# Edits to an antibody Fv directed at a cobalamin biosynthesis protein

The target was a cobalamin biosynthesis protein from Bacillales.

Target sequence: MTTWNLKGTKSHLFICNGSSCMRKGGEEVTQAVRDEIGLLGLDEEVHTTRTRCNGRCKDACVVIAYPEGTWYRVDSPEIGRQIVRDMHEPILETHKVYQFVNGEMSPNPAASALVGISKKK

Starting Fv, numbered sequentially along each chain: VH: QVQLVQSGAEVKKPGASVKVSCKAFGYTFIDYLVHWVRQAPGQGLEWVGWILPNNGRTNYAQKFQGRVTMTRDTSISTAYMELSRLRSDDTAVYYCARLMNPETGLDIWGQGTMVTVSS VL: DIQMTQSPSSVSASVGDRVTIACRASESVRNFFNWYQQRPGKAPQLLIYAASKLQSGVPSRFSGSGSGTDFTLTINSLQPEDFATYYCQQQNGPPGTFGGGTKLEIK

Predicted starting complex, target first:
């Protein structure tokens, strides 16, 4: 059990460890992200949190980046490492399934994300 | 073949600067960290820092903060290390090396660039 | 910084011998631990990564073992080309620190 000092954090990554994401390699993604943070010396700049399900299980494994609010489909440890590295790669762009645009979450056309189930009754 | 090729030896006076180049062949240059490691004559290996060519991010050993600058030119797959305000104890062979991820080690090394600082 | 203590600092051995080199980290580095070989006048070359995995092209007479803080490089049936200096290195976090080296001299 740990209480971290979060002063100076510039990026916060939420890593989905819900049941579906864990079945699709969520532990491997979590370890790759955390190992990369350590390698790059970013422990004081990047904070990670394991979450339960985030409601986008078809995009497993989900990683959400703050403050940007980008939701990633992370289907391999390498995509997780690229997020930590802040890579400017076309392949990473196709993994950004949702983003905030003008205060509203919008699907990214480049990522071909499933629309999902409507929340309306 | 995968390799890193460095610029030739340099002789400098104290107070000068040196810029060493490291050109990558046979792999996607922007994908992987380039580390710089130096070795004084008869001594061990000392880490200087790294650059990520994709976005230009760097991390320098505290000993070199304020004196080292690492840059790259992605159009010619080349990384650079510039060390300023040279002292005689900066005399060393300077190596560049590739790191793919935390689990693989520095798997490809340049041939080294001897930098001699003498009056 | 994580301190890496290598021993012995030098060793003399004959062709055919088994040689063991030790490296100790001041705190756990898990298996983010590498061995390098540096022949005289040459750049270092990666020999073993992740504590025990042989880099491509490295002869099977080389092996690595250990985890956490205590690591060992073993050379079985020493060959003339194994005359070199060997360095350990941790990569659990920056700065990636190197051991002081072990010079292997062939009698």

All structures and outcomes described here were computed predictions of the interface, and none was measured in a laboratory.

1. The first variant put phenylalanine in place of heavy-chain Leu33, which lay against target Leu39 and Leu40, and tryptophan in place of heavy-chain Met100, whose backbone hydrogen-bonded to target Arg85. The modelled interaction became stronger, and both edits were carried forward. Phe33 rested on target Leu40 and Arg85, while Trp100 reached target Glu78. Either ring may have helped by covering more surface.

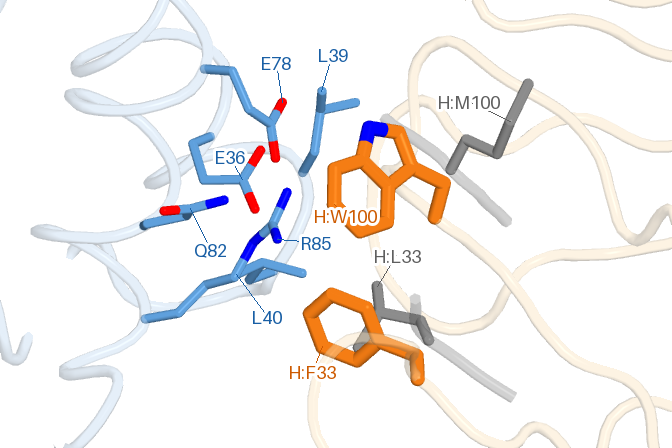
Phenylalanine in place of heavy-chain Leu33 and tryptophan in place of Met100, near target Leu39, Leu40, Glu78 and Arg85, with old side chains gray, new ones orange and target residues blue. Each close-up shows one of several predicted models, with close polar atoms joined by dashes; the discussion ignores those that don't recur across predictions.

2. Phenylalanine went in place of heavy-chain Asn54, alanine in place of heavy-chain Pro102 and leucine in place of light-chain Asn92. Asn54 had touched target Met87 and His88, hydrogen-bonding to the latter's backbone; Pro102 and, faintly, Asn92 had met target Leu39. The modelled interaction was far weaker, so variant 1 remained the best design so far. No reliable pose emerged, perhaps partly because a phenyl ring cannot replace asparagine's hydrogen bond.

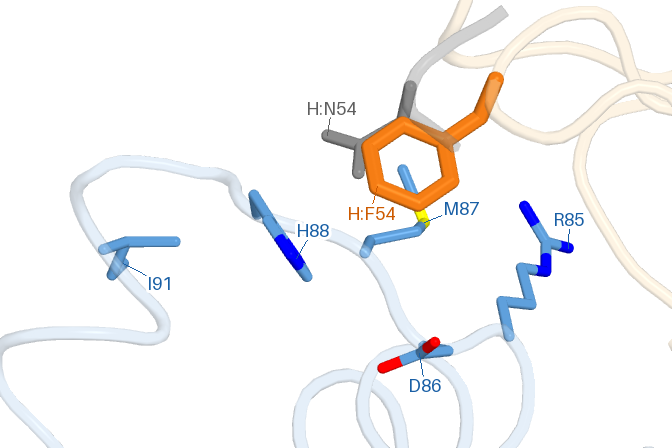
Phenylalanine in place of heavy-chain Asn54, near target Met87 and His88.

3. The heavy chain received aspartate in place of Tyr32 and glutamate in place of Trp100, and the light chain valine in place of Asn92 and threonine in place of Pro95. Only Trp100, against target Glu78, had made substantial contact. The edits greatly weakened the modelled interaction and were dropped. Added negative charge may have been unfavorable, but without a dependable pose the contacts offered no explanation.

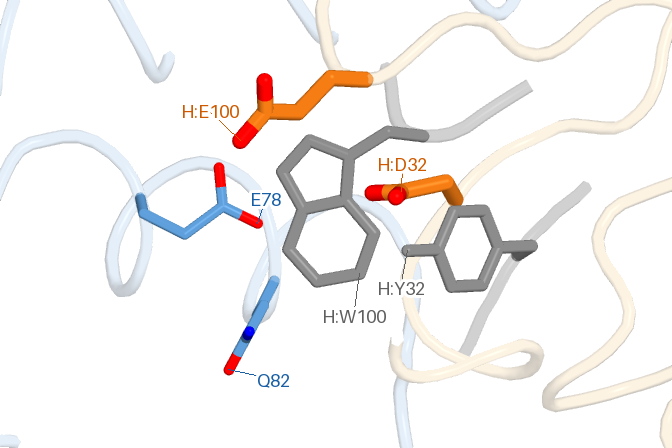
Glutamate in place of heavy-chain Trp100 and aspartate in place of Tyr32, with target Glu78 and Gln82.

4. Isoleucine was tried in place of heavy-chain Asn54, the partner of target Met87 and His88, with alanine in place of light-chain Gln91, which grazed target Leu39. A much weaker modelled interaction resulted, and neither edit was kept. The Fv's placement was uncertain. Both edits removed amides, and the loss of the bond to the target His88 backbone was one plausible cause.

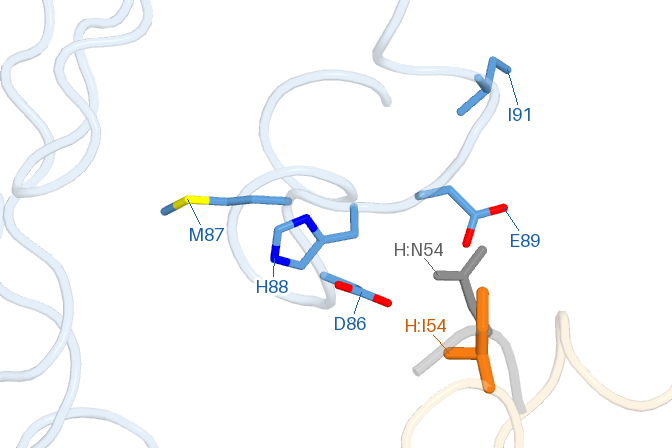
Isoleucine in place of heavy-chain Asn54, beside target Met87, His88 and Glu89.

5. This variant had heavy-chain phenylalanine in place of Ile30, tyrosine in place of Asn55 and tryptophan in place of Asn101, plus leucine in place of light-chain Phe32. Asn55 had hydrogen-bonded to the backbone of target Arg85 and Asp86, and Asn101 to target Glu78; Ile30 had brushed target Met87, and Phe32 had covered target Leu39. Relative to variant 1, the modelled interaction weakened sharply, and the edits were discarded. No clear pose formed, possibly because bulky rings crowded sites suited to small polar groups.

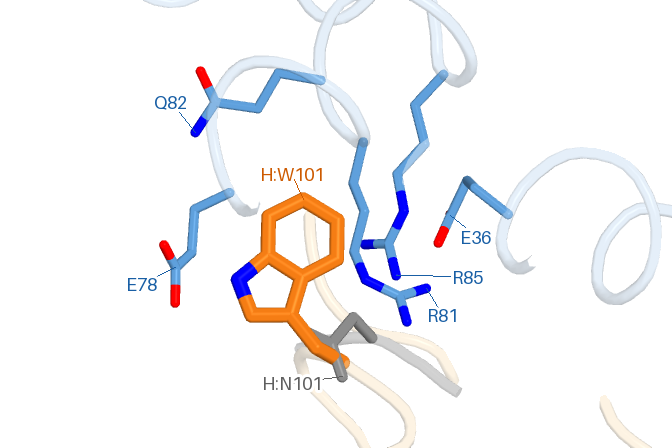
Tryptophan in place of heavy-chain Asn101, near target Glu78, Arg81 and Arg85.

6. Histidine was put in place of heavy-chain Phe33, which contacted target Leu40 and Arg85, and phenylalanine in place of heavy-chain Arg57, which formed a salt bridge with target Glu45. Here the modelled interaction became far weaker, leaving variant 1 ahead. The pose was unresolved, but losing the charge pair or placing a polar ring beside a leucine could each have contributed.

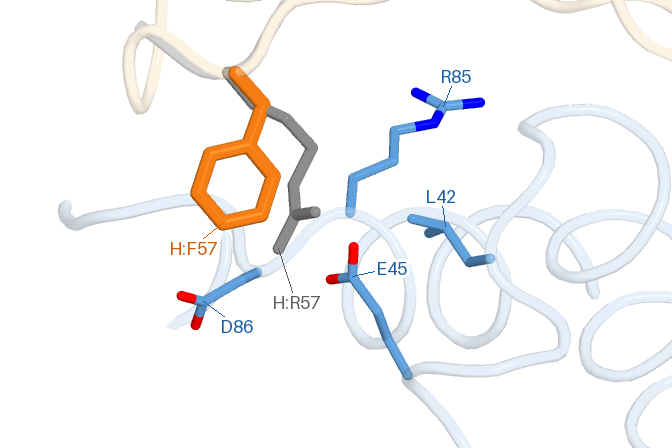
Phenylalanine in place of heavy-chain Arg57, overlaid on the earlier pose near target Leu42 and Glu45.

7. The edits were tyrosine in place of heavy-chain Trp50, lysine in place of heavy-chain Trp100 and tryptophan in place of light-chain Pro94. On the target, Trp50 had touched Leu40, Trp100 had touched Glu78, and Pro94 had met Leu40 and Gly41. The modelled interaction was essentially unchanged, and variant 1 was retained. Tyr50 kept its contact and added a hydrogen bond to the target Leu40 backbone, Trp94 covered the same residues as proline, and the Lys100 backbone bonded to target Arg85. The replacements appeared to do comparable work.

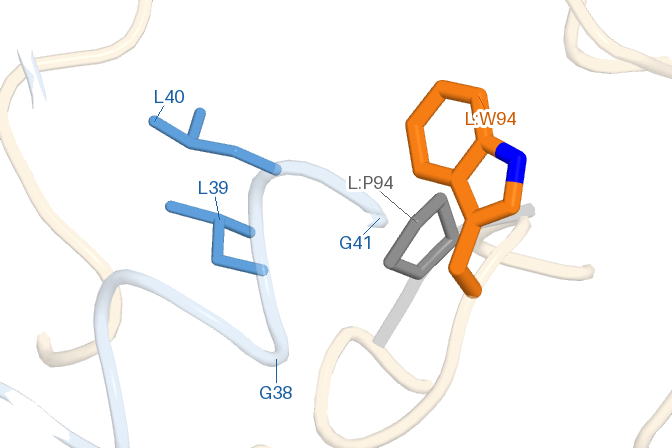
Tryptophan in place of light-chain Pro94, near target Leu40 and Gly41, with the earlier binder overlaid on the new pose.

8. The heavy chain took isoleucine in place of Thr28, arginine in place of Asp31 and leucine in place of Phe33, and the light chain threonine in place of Pro95. Asp31 had skimmed target Met87 and Ile91, Phe33 had rested on target Leu40 and Arg85, and the others had lacked steady contacts. The modelled interaction grew far stronger, making this the best design so far. Arg31 formed a salt bridge with target Glu89 and bonded through its backbone to target Arg85. Leu33 again met target Leu39 and Leu40, while Ile28 and Thr95 made little or no contact. Nearby, heavy-chain Asn54 exchanged its bond to the target His88 backbone for one at Arg85. The charge reversal was a likely contributor, since Asp31 had faced the like-charged target Glu89 in the starting design, although it was not tested alone.

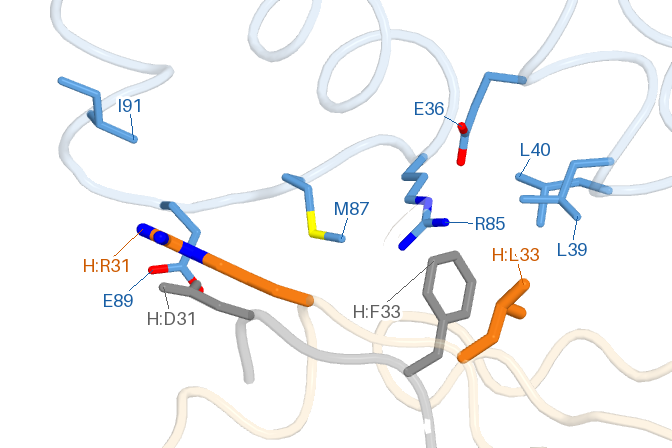
Arginine in place of heavy-chain Asp31 and leucine in place of Phe33, with target Leu39, Leu40, Arg85 and Glu89.

9. Four heavy-chain edits followed: proline in place of Leu52, aspartate in place of Asn54, glycine in place of Pro102 and isoleucine in place of Glu103. Leu52 had contacted target Leu40 and Arg85, and Asn54 the backbone of target Arg85 and Asp86. Pro102 had lain on target Asp35 and Leu39, with Glu103 near that same aspartate. The modelled interaction proved much weaker, and variant 8 stood. No trustworthy pose was found; adding and removing prolines may have reshaped two contact loops.

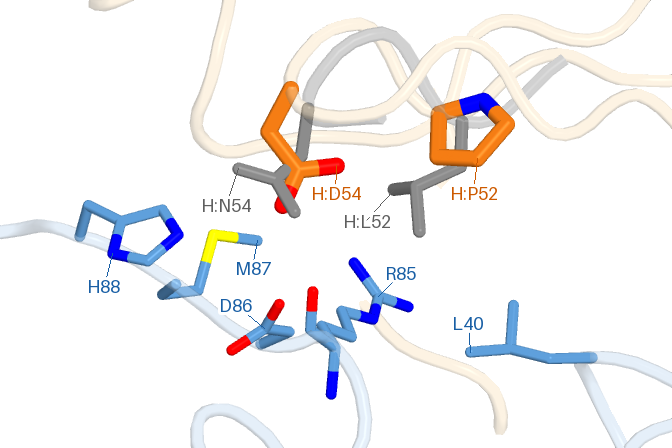
Aspartate in place of heavy-chain Asn54 and proline in place of Leu52, overlaid on the earlier pose near target Leu40, Arg85 and Asp86.

10. Threonine in place of heavy-chain Ile30 and glutamate in place of both heavy-chain Asn101 and Pro102 accompanied lysine in place of light-chain Arg30. The heavy-chain residues had between them touched target Glu89, Arg81, Asp35 and Leu39, while Arg30 had formed a salt bridge with target Asp35. This set left the modelled interaction far weaker and was not adopted. The pose was uncertain, though new carboxylates near target Asp35 could have been repelled.

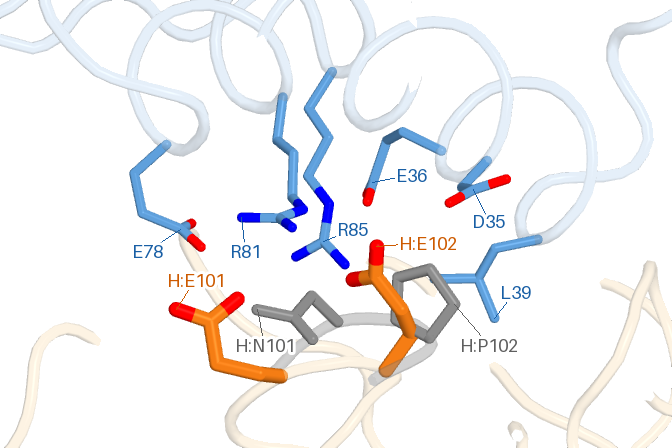
Glutamate in place of heavy-chain Asn101 and Pro102, overlaid on the earlier pose near target Asp35, Leu39 and Arg81.

11. Glutamate went in place of heavy-chain Trp100, which contacted target Glu78 and Arg85, and threonine in place of heavy-chain Asn101, which leaned on target Arg81. The modelled interaction held about level, and variant 8 remained the best design so far. Thr101 preserved its contact, and Glu100 kept the backbone bond to target Arg85 despite lying near the negative target Glu78. Position 100 therefore seemed to act mainly through its backbone.

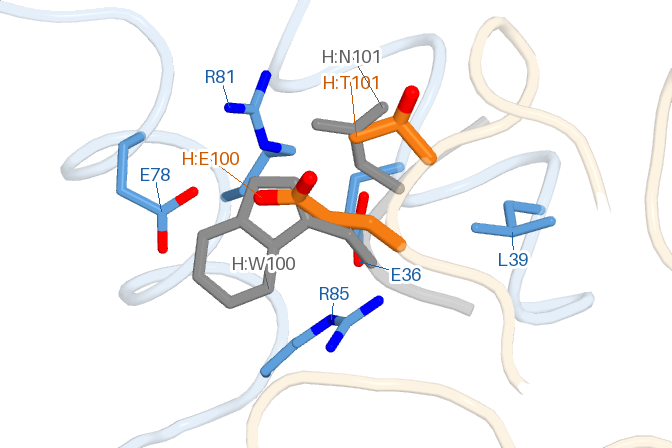
Glutamate in place of heavy-chain Trp100 and threonine in place of Asn101, with target Glu78, Arg81 and Arg85.

12. Threonine returned in place of heavy-chain Ile28 and methionine in place of heavy-chain Trp100, alongside alanine in place of light-chain Gly96. Ile28 had grazed target Glu89, Trp100 had met target Glu78 and Arg85, and Gly96 had made no lasting contact. The modelled interaction strengthened, and all three edits were carried forward. Met100 kept the backbone bond to target Arg85 but lost the contact with Glu78, and the other positions gained nothing. The contacts did not explain the improvement.

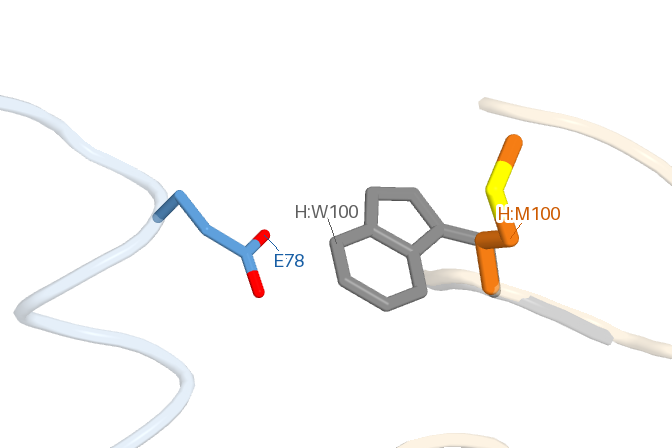
Methionine in place of heavy-chain Trp100, beside target Glu78.

13. The next variant carried leucine in place of heavy-chain Trp50, aspartate in place of heavy-chain Pro102 and histidine in place of light-chain Pro94. Together the old residues had covered target Asp35, Leu39, Leu40 and Gly41. Against variant 12, the modelled interaction was far weaker, and the edits were set aside. No pose could be assigned with confidence. Reduced nonpolar packing and an acid beside target Asp35 were both possible causes.

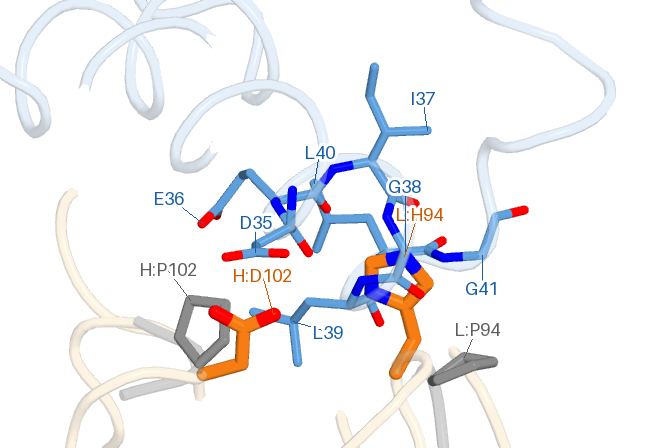
Aspartate in place of heavy-chain Pro102 and histidine in place of light-chain Pro94, overlaid on the earlier pose along target Asp35 to Gly41.

14. Arginine was introduced in place of heavy-chain Thr28, aspartate in place of heavy-chain Asn54 and leucine in place of light-chain Pro94. Thr28 had just reached target Glu89, Asn54 had bonded to the backbone of target Arg85 and Asp86, and Pro94 had touched target Gly41. A large weakening of the modelled interaction followed, so variant 12 was kept. The pose was unreliable, but aspartate lacks the amide with which asparagine donates hydrogen bonds to backbone carbonyls, which may have mattered.

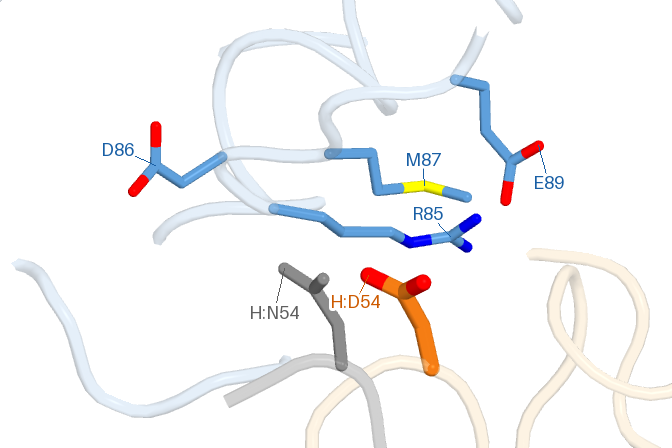
Aspartate in place of heavy-chain Asn54, near target Arg85, Asp86 and Met87.

15. The heavy chain received tryptophan in place of Tyr32, tyrosine in place of Leu52 and aspartate in place of Asn54, with alanine in place of light-chain Gly93. Tyr32 and Gly93 had made only glancing contacts, whereas Leu52 had lain against target Leu40 and Arg85, and Asn54 along target Arg85 to Met87. The modelled interaction weakened greatly, and nothing was carried forward. With no settled pose, crowding at position 52 and loss of the amide at 54 remained conjectures.

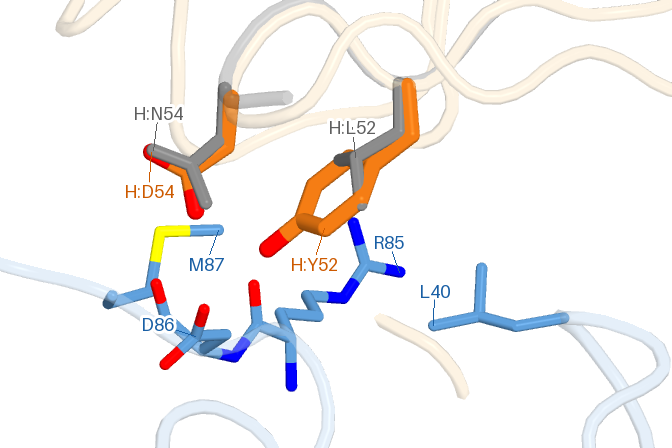
Tyrosine in place of heavy-chain Leu52 and aspartate in place of Asn54, overlaid on the earlier pose near target Leu40, Arg85 and Asp86.

16. Isoleucine was put in place of heavy-chain Arg31, the salt-bridge partner of target Glu89, and tyrosine in place of light-chain Asn92, which had no steady contact. The modelled interaction became weaker, and both edits were dropped. Ile31 retained the backbone bond to target Arg85 but lost the salt bridge, while Tyr92 made no lasting contact. This supported, without proving, a role for positive charge at heavy-chain position 31.

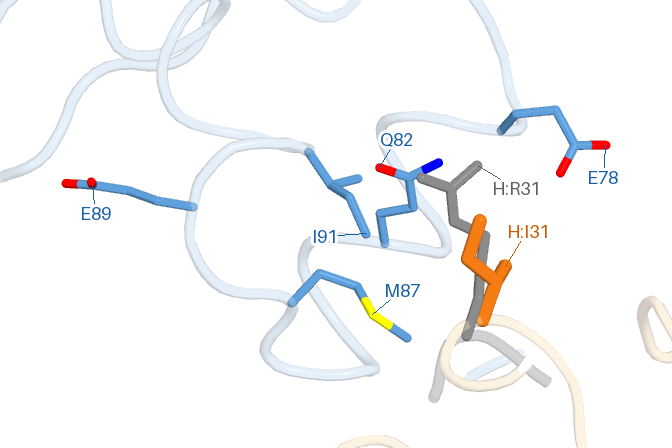
Isoleucine in place of heavy-chain Arg31, near target Met87, Glu89 and Ile91.

Variant 12 was the best design overall, with a confidently predicted interface and a modelled interaction far stronger than at the start. It retained just three net edits: arginine in place of heavy-chain Asp31, threonine in place of light-chain Pro95 and alanine in place of light-chain Gly96.

Final Fv: VH: QVQLVQSGAEVKKPGASVKVSCKAFGYTFIRYLVHWVRQAPGQGLEWVGWILPNNGRTNYAQKFQGRVTMTRDTSISTAYMELSRLRSDDTAVYYCARLMNPETGLDIWGQGTMVTVSS VL: DIQMTQSPSSVSASVGDRVTIACRASESVRNFFNWYQQRPGKAPQLLIYAASKLQSGVPSRFSGSGSGTDFTLTINSLQPEDFATYYCQQQNGPTATFGGGTKLEIK

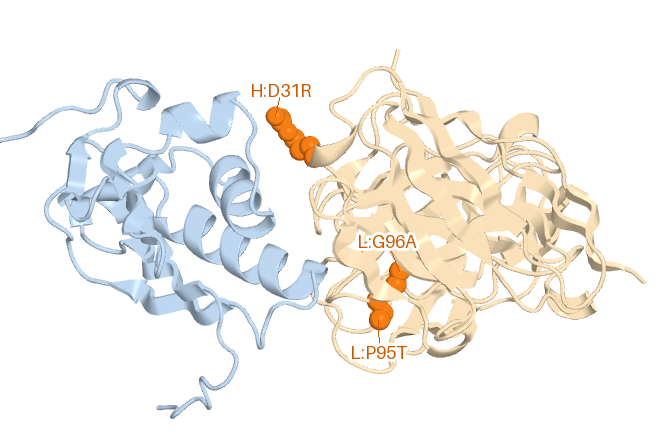
The final complex, with the target pale blue, the binder pale orange and side chains that differ from the start as orange spheres.

The predictions favored nonpolar cover over target Leu39 and Leu40, supplied by heavy-chain Leu33, Trp50, Leu52, Leu99 and Pro102. Around that patch they favored arginines opposite acids: heavy-chain Arg31 at target Glu89, heavy-chain Arg57 at target Glu45 and light-chain Arg30 at target Asp35. A small amide at heavy-chain position 54 suited the backbone of target Arg85 and Asp86. Target Arg85 also bonded to the heavy-chain backbone at positions 31 and 100, the latter tolerating quite different side chains.

The predictions disfavored every variant that replaced heavy-chain Leu52, Asn54 or Pro102, although those edits always came with others. On that evidence, they favored keeping these residues and an aromatic ring at heavy-chain position 50, while avoiding the loss of the arginines or the addition of acids near target Asp35 and Asp86.